Substitutions in a helical minibinder against Daphnia FAM136A

The binder covered a helical surface of the Daphnia protein FAM136A, where leucine, valine, methionine and phenylalanine side chains lay among glutamines and charged residues. All structures and outcomes described here were computed, and none was tested by experiment.

Target sequence: MAEDAQRRVESALSNFVDEIEKSKLRKMQRTMHLCAAECCSDSTASMNSVHACVEHCTRDVNVAQNFVQNEMGQFQERLQRGVLLCQDKIKEKVGPSPSEGDMKRFRAEFESCAVDCVNYHINQLPSLMQKIKKGLDQA

Starting binder sequence, 75 residues: MSSSSSLAEEFARLLTDDGLDGLYKAKEVLILSIRAIFSFIEWFDDDDGDDDEFYSEVFEEFMEFAARFFERLIR

Here is the predicted structure of the unmutated complex.
Amino acid sequence: MAEDAQRRVESALSNFVDEIEKSKLRKMQRTMHLCAAECCSDSTASMNSVHACVEHCTRDVNVAQNFVQNEMGQFQERLQRGVLLCQDKIKEKVGPSPSEGDMKRFRAEFESCAVDCVNYHINQLPSLMQKIKKGLDQA
Amino acid sequence: MSSSSSLAEEFARLLTDDGLDGLYKAKEVLILSIRAIFSFIEWFDDDDGDDDEFYSEVFEEFMEFAARFFERLIR
Repeated sequence: MAEDAQRRVESALSNFVDEIEKSKLRKMQRTMHLCAAECCSDSTASMNSVHACVEHCTRDVNVAQNFVQNEMGQFQERLQRGVLLCQDKIKEKVGPSPSEGDMKRFRAEFESCAVDCVNYHINQLPSLMQKIKKGLDQA
Repeated sequence: MSSSSSLAEEFARLLTDDGLDGLYKAKEVLILSIRAIFSFIEWFDDDDGDDDEFYSEVFEEFMEFAARFFERLIR
């Protein structure tokens, strides 16, 4: 049960990142590498000139990668806050000397809260994908 | 537990491996965050004699490492 949900969630996240890379970033990487290869075509250019040329080729990819990474970090932060909030809510209910039966109930409540939180954030991935793709198109 | 130790090793590897693409690192951190959450749920449900306070602290440390990772990655 929890293992099946975990695998589904991990797959959804992996597919989410892979789709961004395949649909947007890979093309930008190819353009960057072709640009850099052209920088190296002039055998009379100075070493510093070639380095500067190659650095220029990387700017758009770096901006795009940083944007995607920032959005992924904000997603992780929201997920983290949600799960930690679940823990805090349960800690508030746990008295100073909980019985074994109380602890079983609190464990079930935490599991339900944490799983619901994870599912909620995973369900936001399609909207986040649209935001990211639009942001990359406007760069 | 073995799962918790493996996650700590994976986070340490990601923080010290300068050769990996930042996007690959970010993807791995997201996956590890999910694994940490589900491992904590399973640990929390399966209290068979391990130190409960210790495992809670390990989970919080992993989540803090994940947050710090993204802060450094963005910088």

In the starting model, the binder's second helix ran from L23, beside target V17 and M72, past I34, beside target V9 and L13, to F44, beside target R107 and F110. Its third helix placed F59 against target V83 and L84, and F70 against target M72, G73 and Q76. Each design was made from and compared with the baseline, the best design up to that point, beginning with this one. Substitutions always refer to the binder.

1. Per the predictions, D45M appeared to be neutral for binding. In the second helix, D45 had sat close to the like charge of target E111, whereas methionine lay against target R107, A108 and E111. Binder M63, meanwhile, lost its backbone hydrogen bond to target Q80, which may have offset any relief of repulsion. The baseline was unchanged.

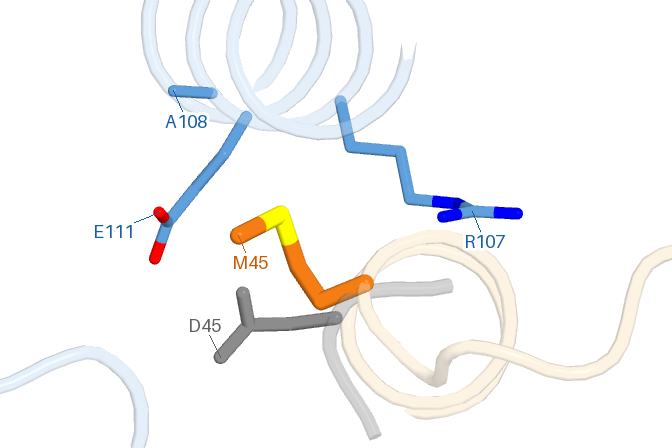
D45M is shown with the old side chain in gray, the new one in orange, and target R107, A108 and E111 in blue. Each close-up shows one of several predicted models, with close polar atoms joined by dashes; some don't hold up in repeat predictions, and the text doesn't count them.

2. Checked in silico, I31T/E42V/F59S looked like a downgrade. Binder I31 had rested on target E10 and F59 on target V83 and L84, while E42 had no consistent partner. The new complex could not be modelled with confidence. Exchanging two hydrophobic side chains for small polar ones was a plausible cause, but this design could not separate their effects.

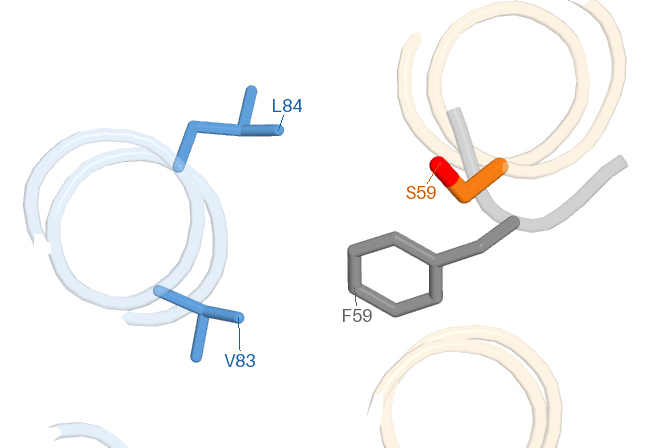
F59S is shown beside target V83 and L84.

3. The L30Y/L73E variant probably bound less strongly, according to the model. L30, in the second helix, had contacted target M72 and Q76, and L73, in the terminal loop, had met target Q69. No reliable placement emerged for the variant, so crowding by tyrosine and an unfavorable charge on glutamate remained conjectures.

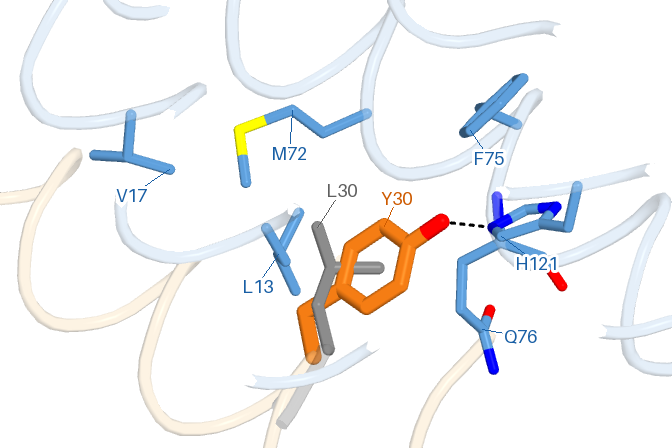
L30Y appears among target L13, V17, M72, F75 and Q76.

4. Following L23M, predicted binding was essentially unaltered. Near the start of the second helix, leucine had touched target V17, E21 and M72. The longer, more flexible methionine reached target L25, Q65, V68 and Q69 instead, apparently trading one patch for another of similar value. L23 was retained.

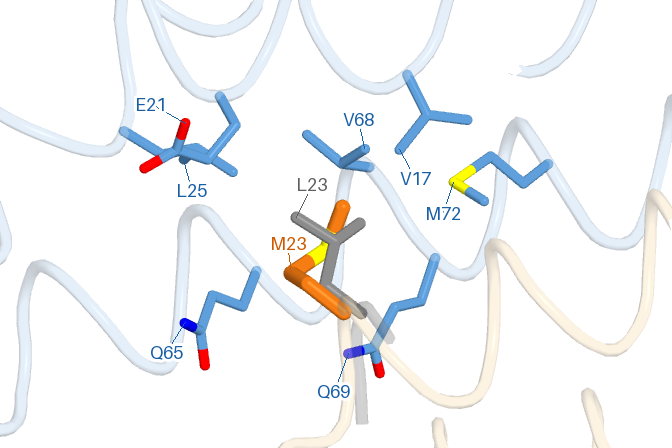
L23M is drawn with target V17, E21, L25, Q65, V68, Q69 and M72.

5. By the calculation, I34A/E42L appeared to make little difference. I34 had nestled against target V9, E10 and L13, while alanine only grazed V9 and L13. Farther along the second helix, L42 engaged target A2 and E3, where glutamate had found no steady partner. Binder I31 and F38 gained contact with target S14 and V9, respectively, and F44 lost its backbone hydrogen bond to target R107. Gains may have balanced losses, and neither substitution was kept.

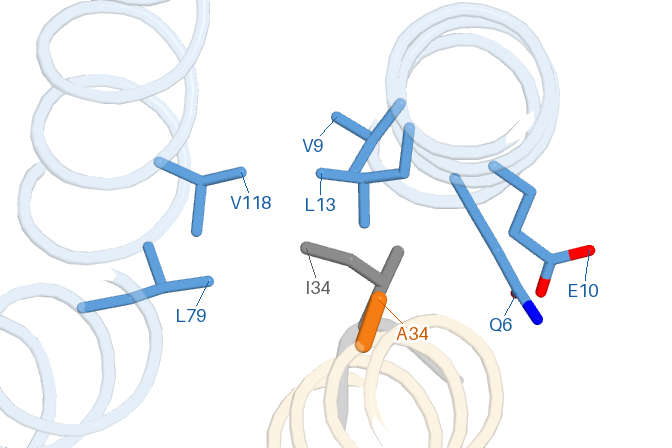
I34A is shown near target V9, E10 and L13.

6. Examined in silico, I31T looked like a step down. Threonine lay against target E10 just as isoleucine had, so the contacts did not explain the result. Its smaller nonpolar surface and weaker preference for helices may have mattered. The result also suggested that I31T had contributed to the decline in design 2.

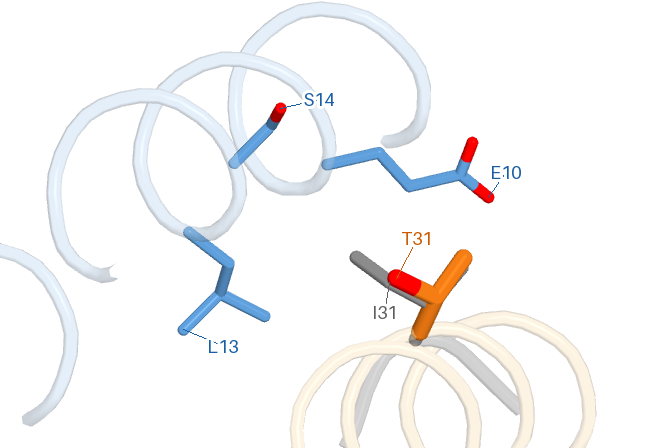
I31T appears beside target E10, L13 and S14.

7. The F38H variant was predicted to bind about as strongly as the baseline. F38, in the second helix, had leaned on target A5 and Q6. Histidine contacted target M1 and Q6, with hydrogen bonds to Q6 and the M1 backbone, while binder K27 lost its hydrogen bond to target S14. Because new hydrogen bonds replace bonds to water, their net value may have been small. F38 stayed.

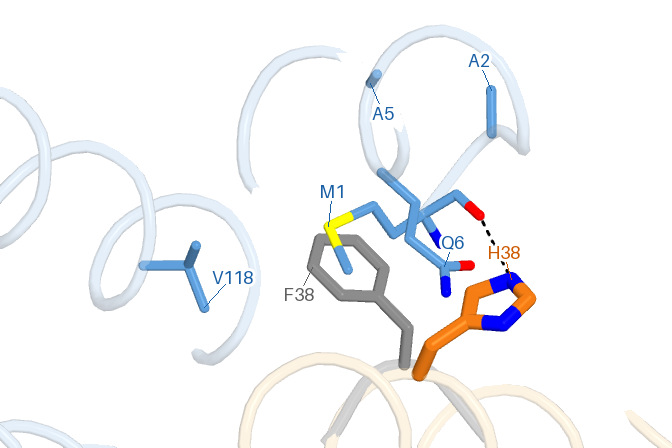
F38H is drawn with target M1, A5 and Q6.

8. Following F38R, modelled binding was much the same. Arginine also formed hydrogen bonds to target Q6 and the M1 backbone, and lay along target E3 and Q6. Binder F40 gained contact with target V83, but the hydrogen bonds from binder K27 to target S14 and from the binder M63 backbone to target Q80 disappeared. Position 38 seemed to tolerate varied large side chains, and the baseline stood.

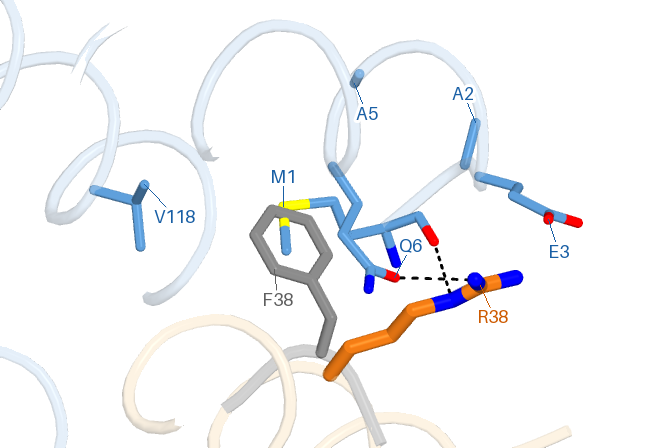
F38R is shown near target M1, E3, A5 and Q6.

9. Per the predictions, K27N/F44Y appeared to compromise binding. K27 had formed a salt bridge with target D18 and a hydrogen bond with target S14, while lying against S14 and V17. The shorter, uncharged asparagine kept only V17. At the helix's other end, Y44 still met target R107 and F110 but lacked the backbone hydrogen bond to R107, and binder M63 lost its own to target Q80. Either substitution could have been responsible.

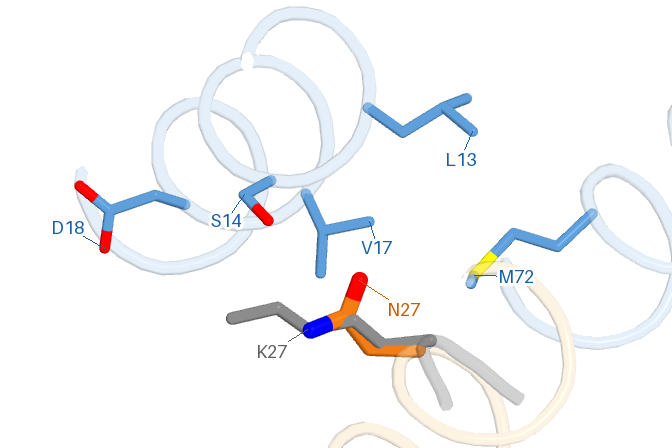
K27N appears with target S14, V17 and D18.

10. Checked computationally, I31T/F59M/L73T looked like a poorer binder. The threonines did not sustain the earlier contacts with target E10 and Q69, and M59, in the third helix, held target V83 but not L84. Binder I34 and I74 lost contact with target E10 and N70, respectively, and S56 lost its hydrogen bond to target Q87. Since I31T had been unfavorable alone, the cost of the other substitutions was uncertain.

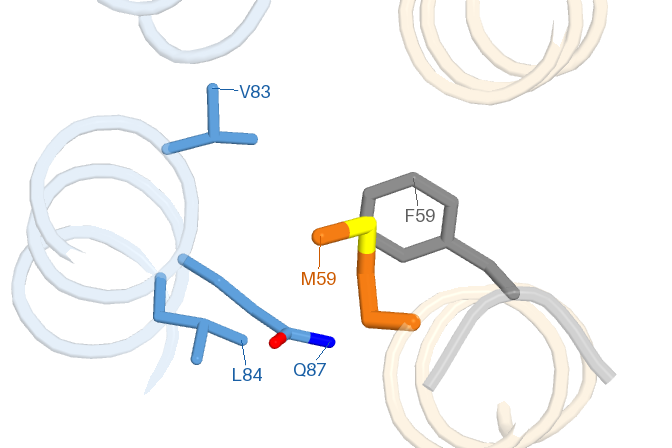
F59M is drawn beside target V83, L84 and Q87.

11. The I74A variant probably bound as strongly as the baseline, by the model's estimate. In the terminal loop, isoleucine had rested on target N70, which alanine scarcely reached. This peripheral contact therefore seemed to contribute little. The substitution was not carried forward.

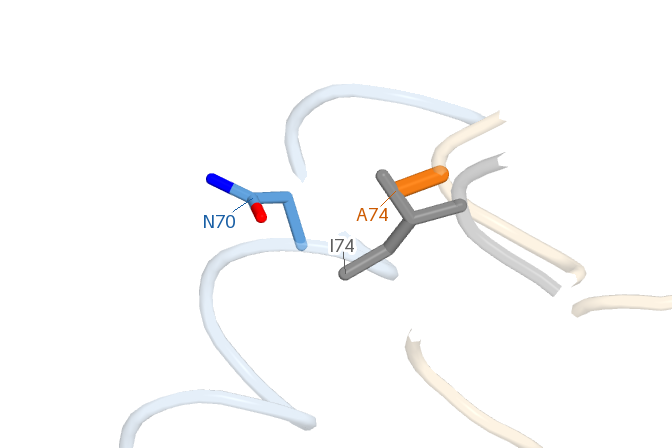
I74A is shown next to target N70.

12. Following F44L, computed binding was about unchanged. Leucine preserved the packing against target R107 and F110, although the backbone hydrogen bond to R107 was lost, as was the contact between binder I41 and target A114. An aromatic ring seemed unnecessary at this end of the second helix, but the baseline kept F44.

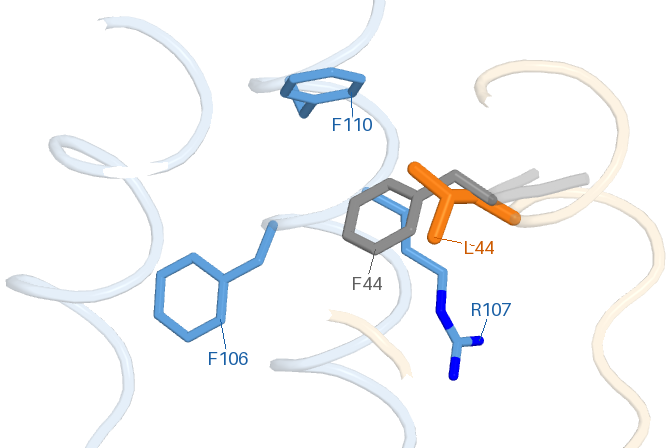
F44L appears with target F106, R107 and F110.

13. According to the calculation, G22P/F44I/D52I appeared to boost binding. I44 kept the contacts with target R107 and F110, including the backbone hydrogen bond. P22 only brushed target Q69, to which the glycine backbone had been hydrogen bonded, and position 52, in the third helix, exchanged a faint contact with target R107 for one with M103. Binder A66 gained target Q76, while K27 left target S14 and M63 lost its backbone bond to target Q80. These contacts offered no clear explanation. Proline may have stiffened the start of the second helix, but no substitution was isolated, and all three entered the baseline.

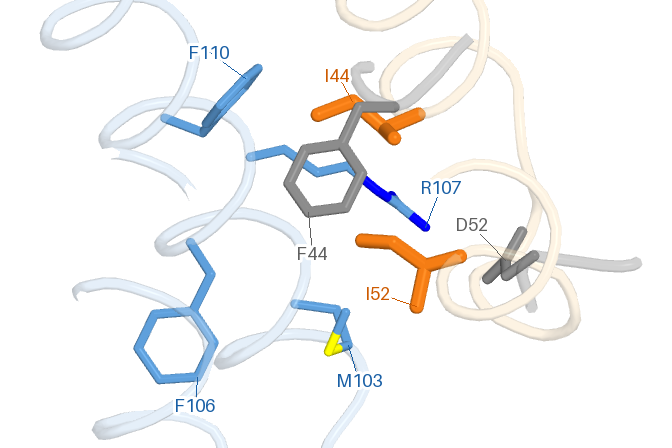
F44I and D52I are shown with target M103, F106, R107 and F110.

14. Assessed in silico, L30V/F40L looked like a downgrade from the new baseline. L30 had spanned target L13, M72 and Q76, whereas the shorter valine met L13 and F75. L40, also in the second helix, retained target F110. Binder I34 gained target L79 but lost E10, and binder E60 gained target L84. The salt bridges from binder K27 to target D18 and from E60 to target K91 broke, suggesting that the smaller side chains had changed how the helices were seated.

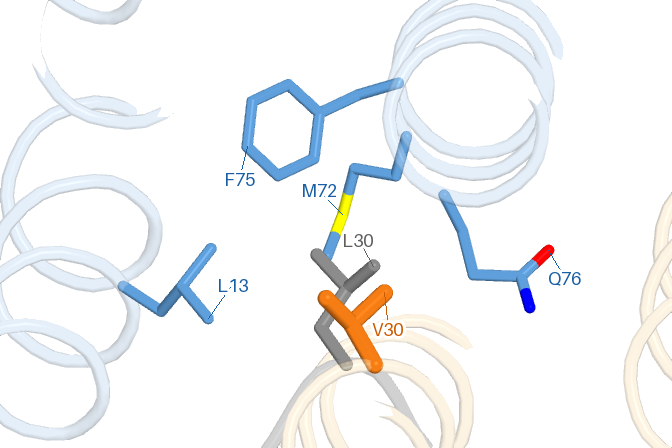
L30V is drawn among target L13, M72, F75 and Q76.

15. The A26V/I34V/F70Y variant was expected to bind less strongly. V26 added target Q69 to its contact with M72, and Y70 kept the packing of phenylalanine while adding hydrogen bonds to the backbone of target Q69 and G73. Binder S33 and S56 gained hydrogen bonds to target Q76 and Q87. However, both V34 and L30 lost target L13, and binder A66 and I74 parted from target Q76 and N70. The added polar interactions may not have repaid the loss of hydrophobic packing.

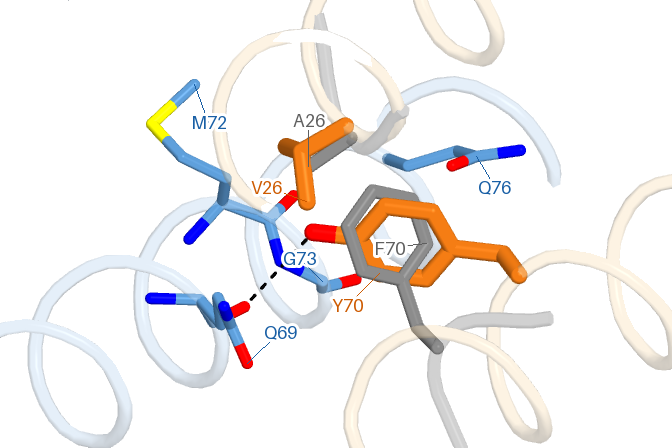
F70Y and A26V appear beside target Q69, M72, G73 and Q76.

16. Following A26Y/K27V, predicted binding was greatly reduced. A26 had sat against target M72, and its neighbor K27 had lain on target V17 while pairing with D18. The variant's position on the target was too uncertain to interpret. Tyrosine may have been too large for the space, and valine could not form a salt bridge, but their separate costs were unknown.

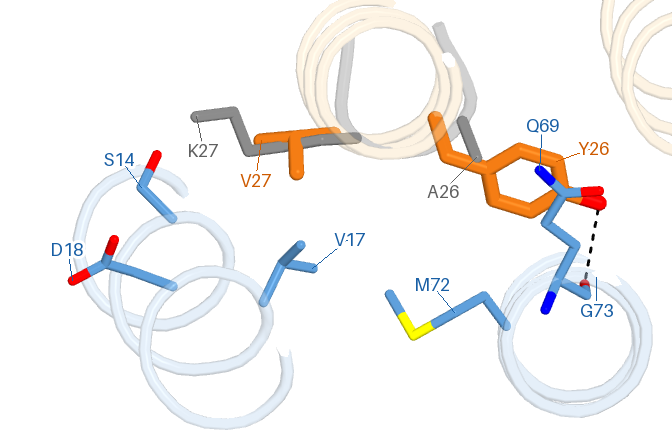
K27V and A26Y are shown with target S14, V17, D18, Q69 and M72.

17. Per the model, L73R appeared to strengthen binding. The loop leucine had rested on target Q69, whereas arginine made only glancing contact with target E77. Binder K27 regained target S14, F40 and S56 settled against target Q87, and I74 left target N70. Attraction toward the acidic E77 or a small shift of the binder may have helped. The charge explanation was compatible with the poorer designs containing L73E and L73T, although those carried other changes. R73 joined the baseline.

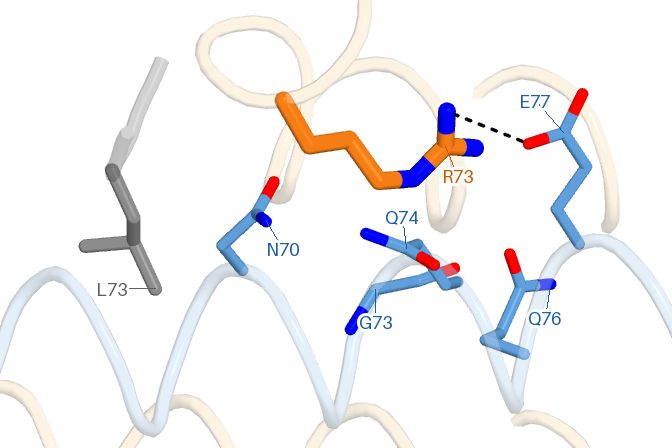
L73R is shown near target N70, G73 and E77, with the old binder superimposed on the new pose.

18. Checked in silico, D45M/F70I looked like an upgrade. M45 again replaced a like charge near target E111 with packing against target R107, A108 and E111. I70, in the third helix, retained target M72, G73 and Q76 and added a backbone hydrogen bond to Q69. Binder A26 moved from target M72 to Q69, L30 also left M72, I31 replaced K27 against target S14, and S33 formed a hydrogen bond to target Q76. D45M had been neutral alone, which pointed toward F70I or the combination, although the baseline had changed since then. Both were kept.

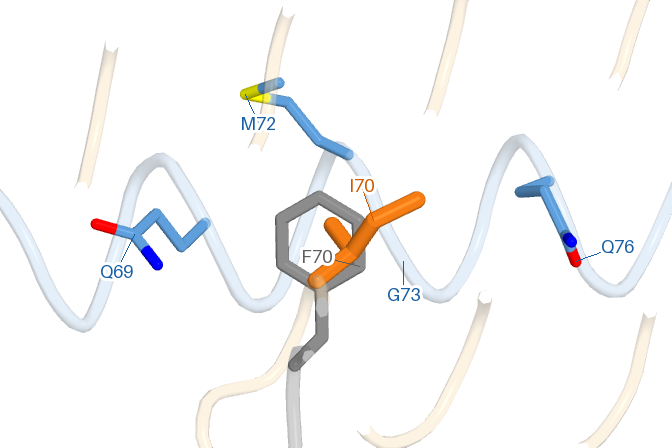
F70I is shown with target Q69, M72, G73 and Q76, with the old binder superimposed on the new pose.

Design 18 was the best overall. It carried G22P/F44I/D45M/D52I/F70I/L73R, had a confidently modelled interface, and was predicted to be far better than the starting binder.

Final sequence: MSSSSSLAEEFARLLTDDGLDPLYKAKEVLILSIRAIFSFIEWIMDDDGDDIEFYSEVFEEFMEFAARFIERRIR

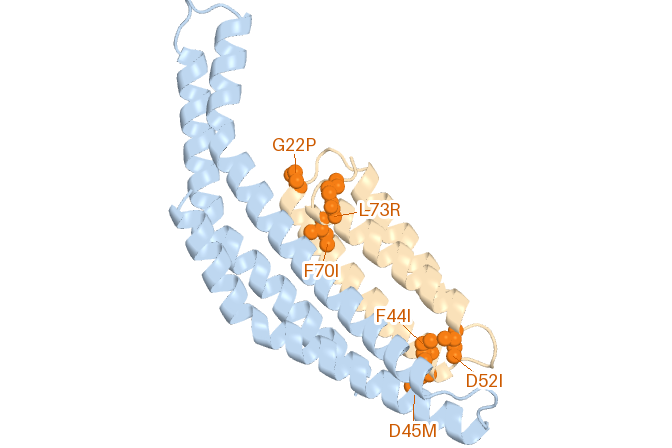
The whole final complex is shown with the target in pale blue, the binder in pale orange, and side chains that differ from the start as orange spheres.

The predictions favored a long hydrophobic face on the binder's second helix. L30, I31 and I34 gathered around target L13, I37 met target L79, V83 and V118, and F40, I41, I44 and M45 covered the region around target F110 and E111. On the third helix, F59 covered target V83 and L84, M63 met target Q76 and Q80, and I70 lay over target M72 and G73. Polar residues complemented this packing, with K27 paired with target D18, and S33 and S56 hydrogen bonded to target Q76 and Q87. Some of these positions, including 37, 41 and 63, were never varied, so their importance was inferred from contacts alone.

The predictions also favored arginine at binder position 73 and, as groups, P22/I44/I52 and M45/I70. Positions 23, 38 and 74 tolerated the changes tried. The clearest substitution to avoid was threonine at 31. Designs that replaced K27, enlarged A26, or exchanged L30 or F59 also fared worse, though always with other substitutions present. Overall, the modelled target preferred well-fitted nonpolar side chains and a preserved salt bridge to its D18, while extra hydrogen bonds did not reliably improve predicted binding.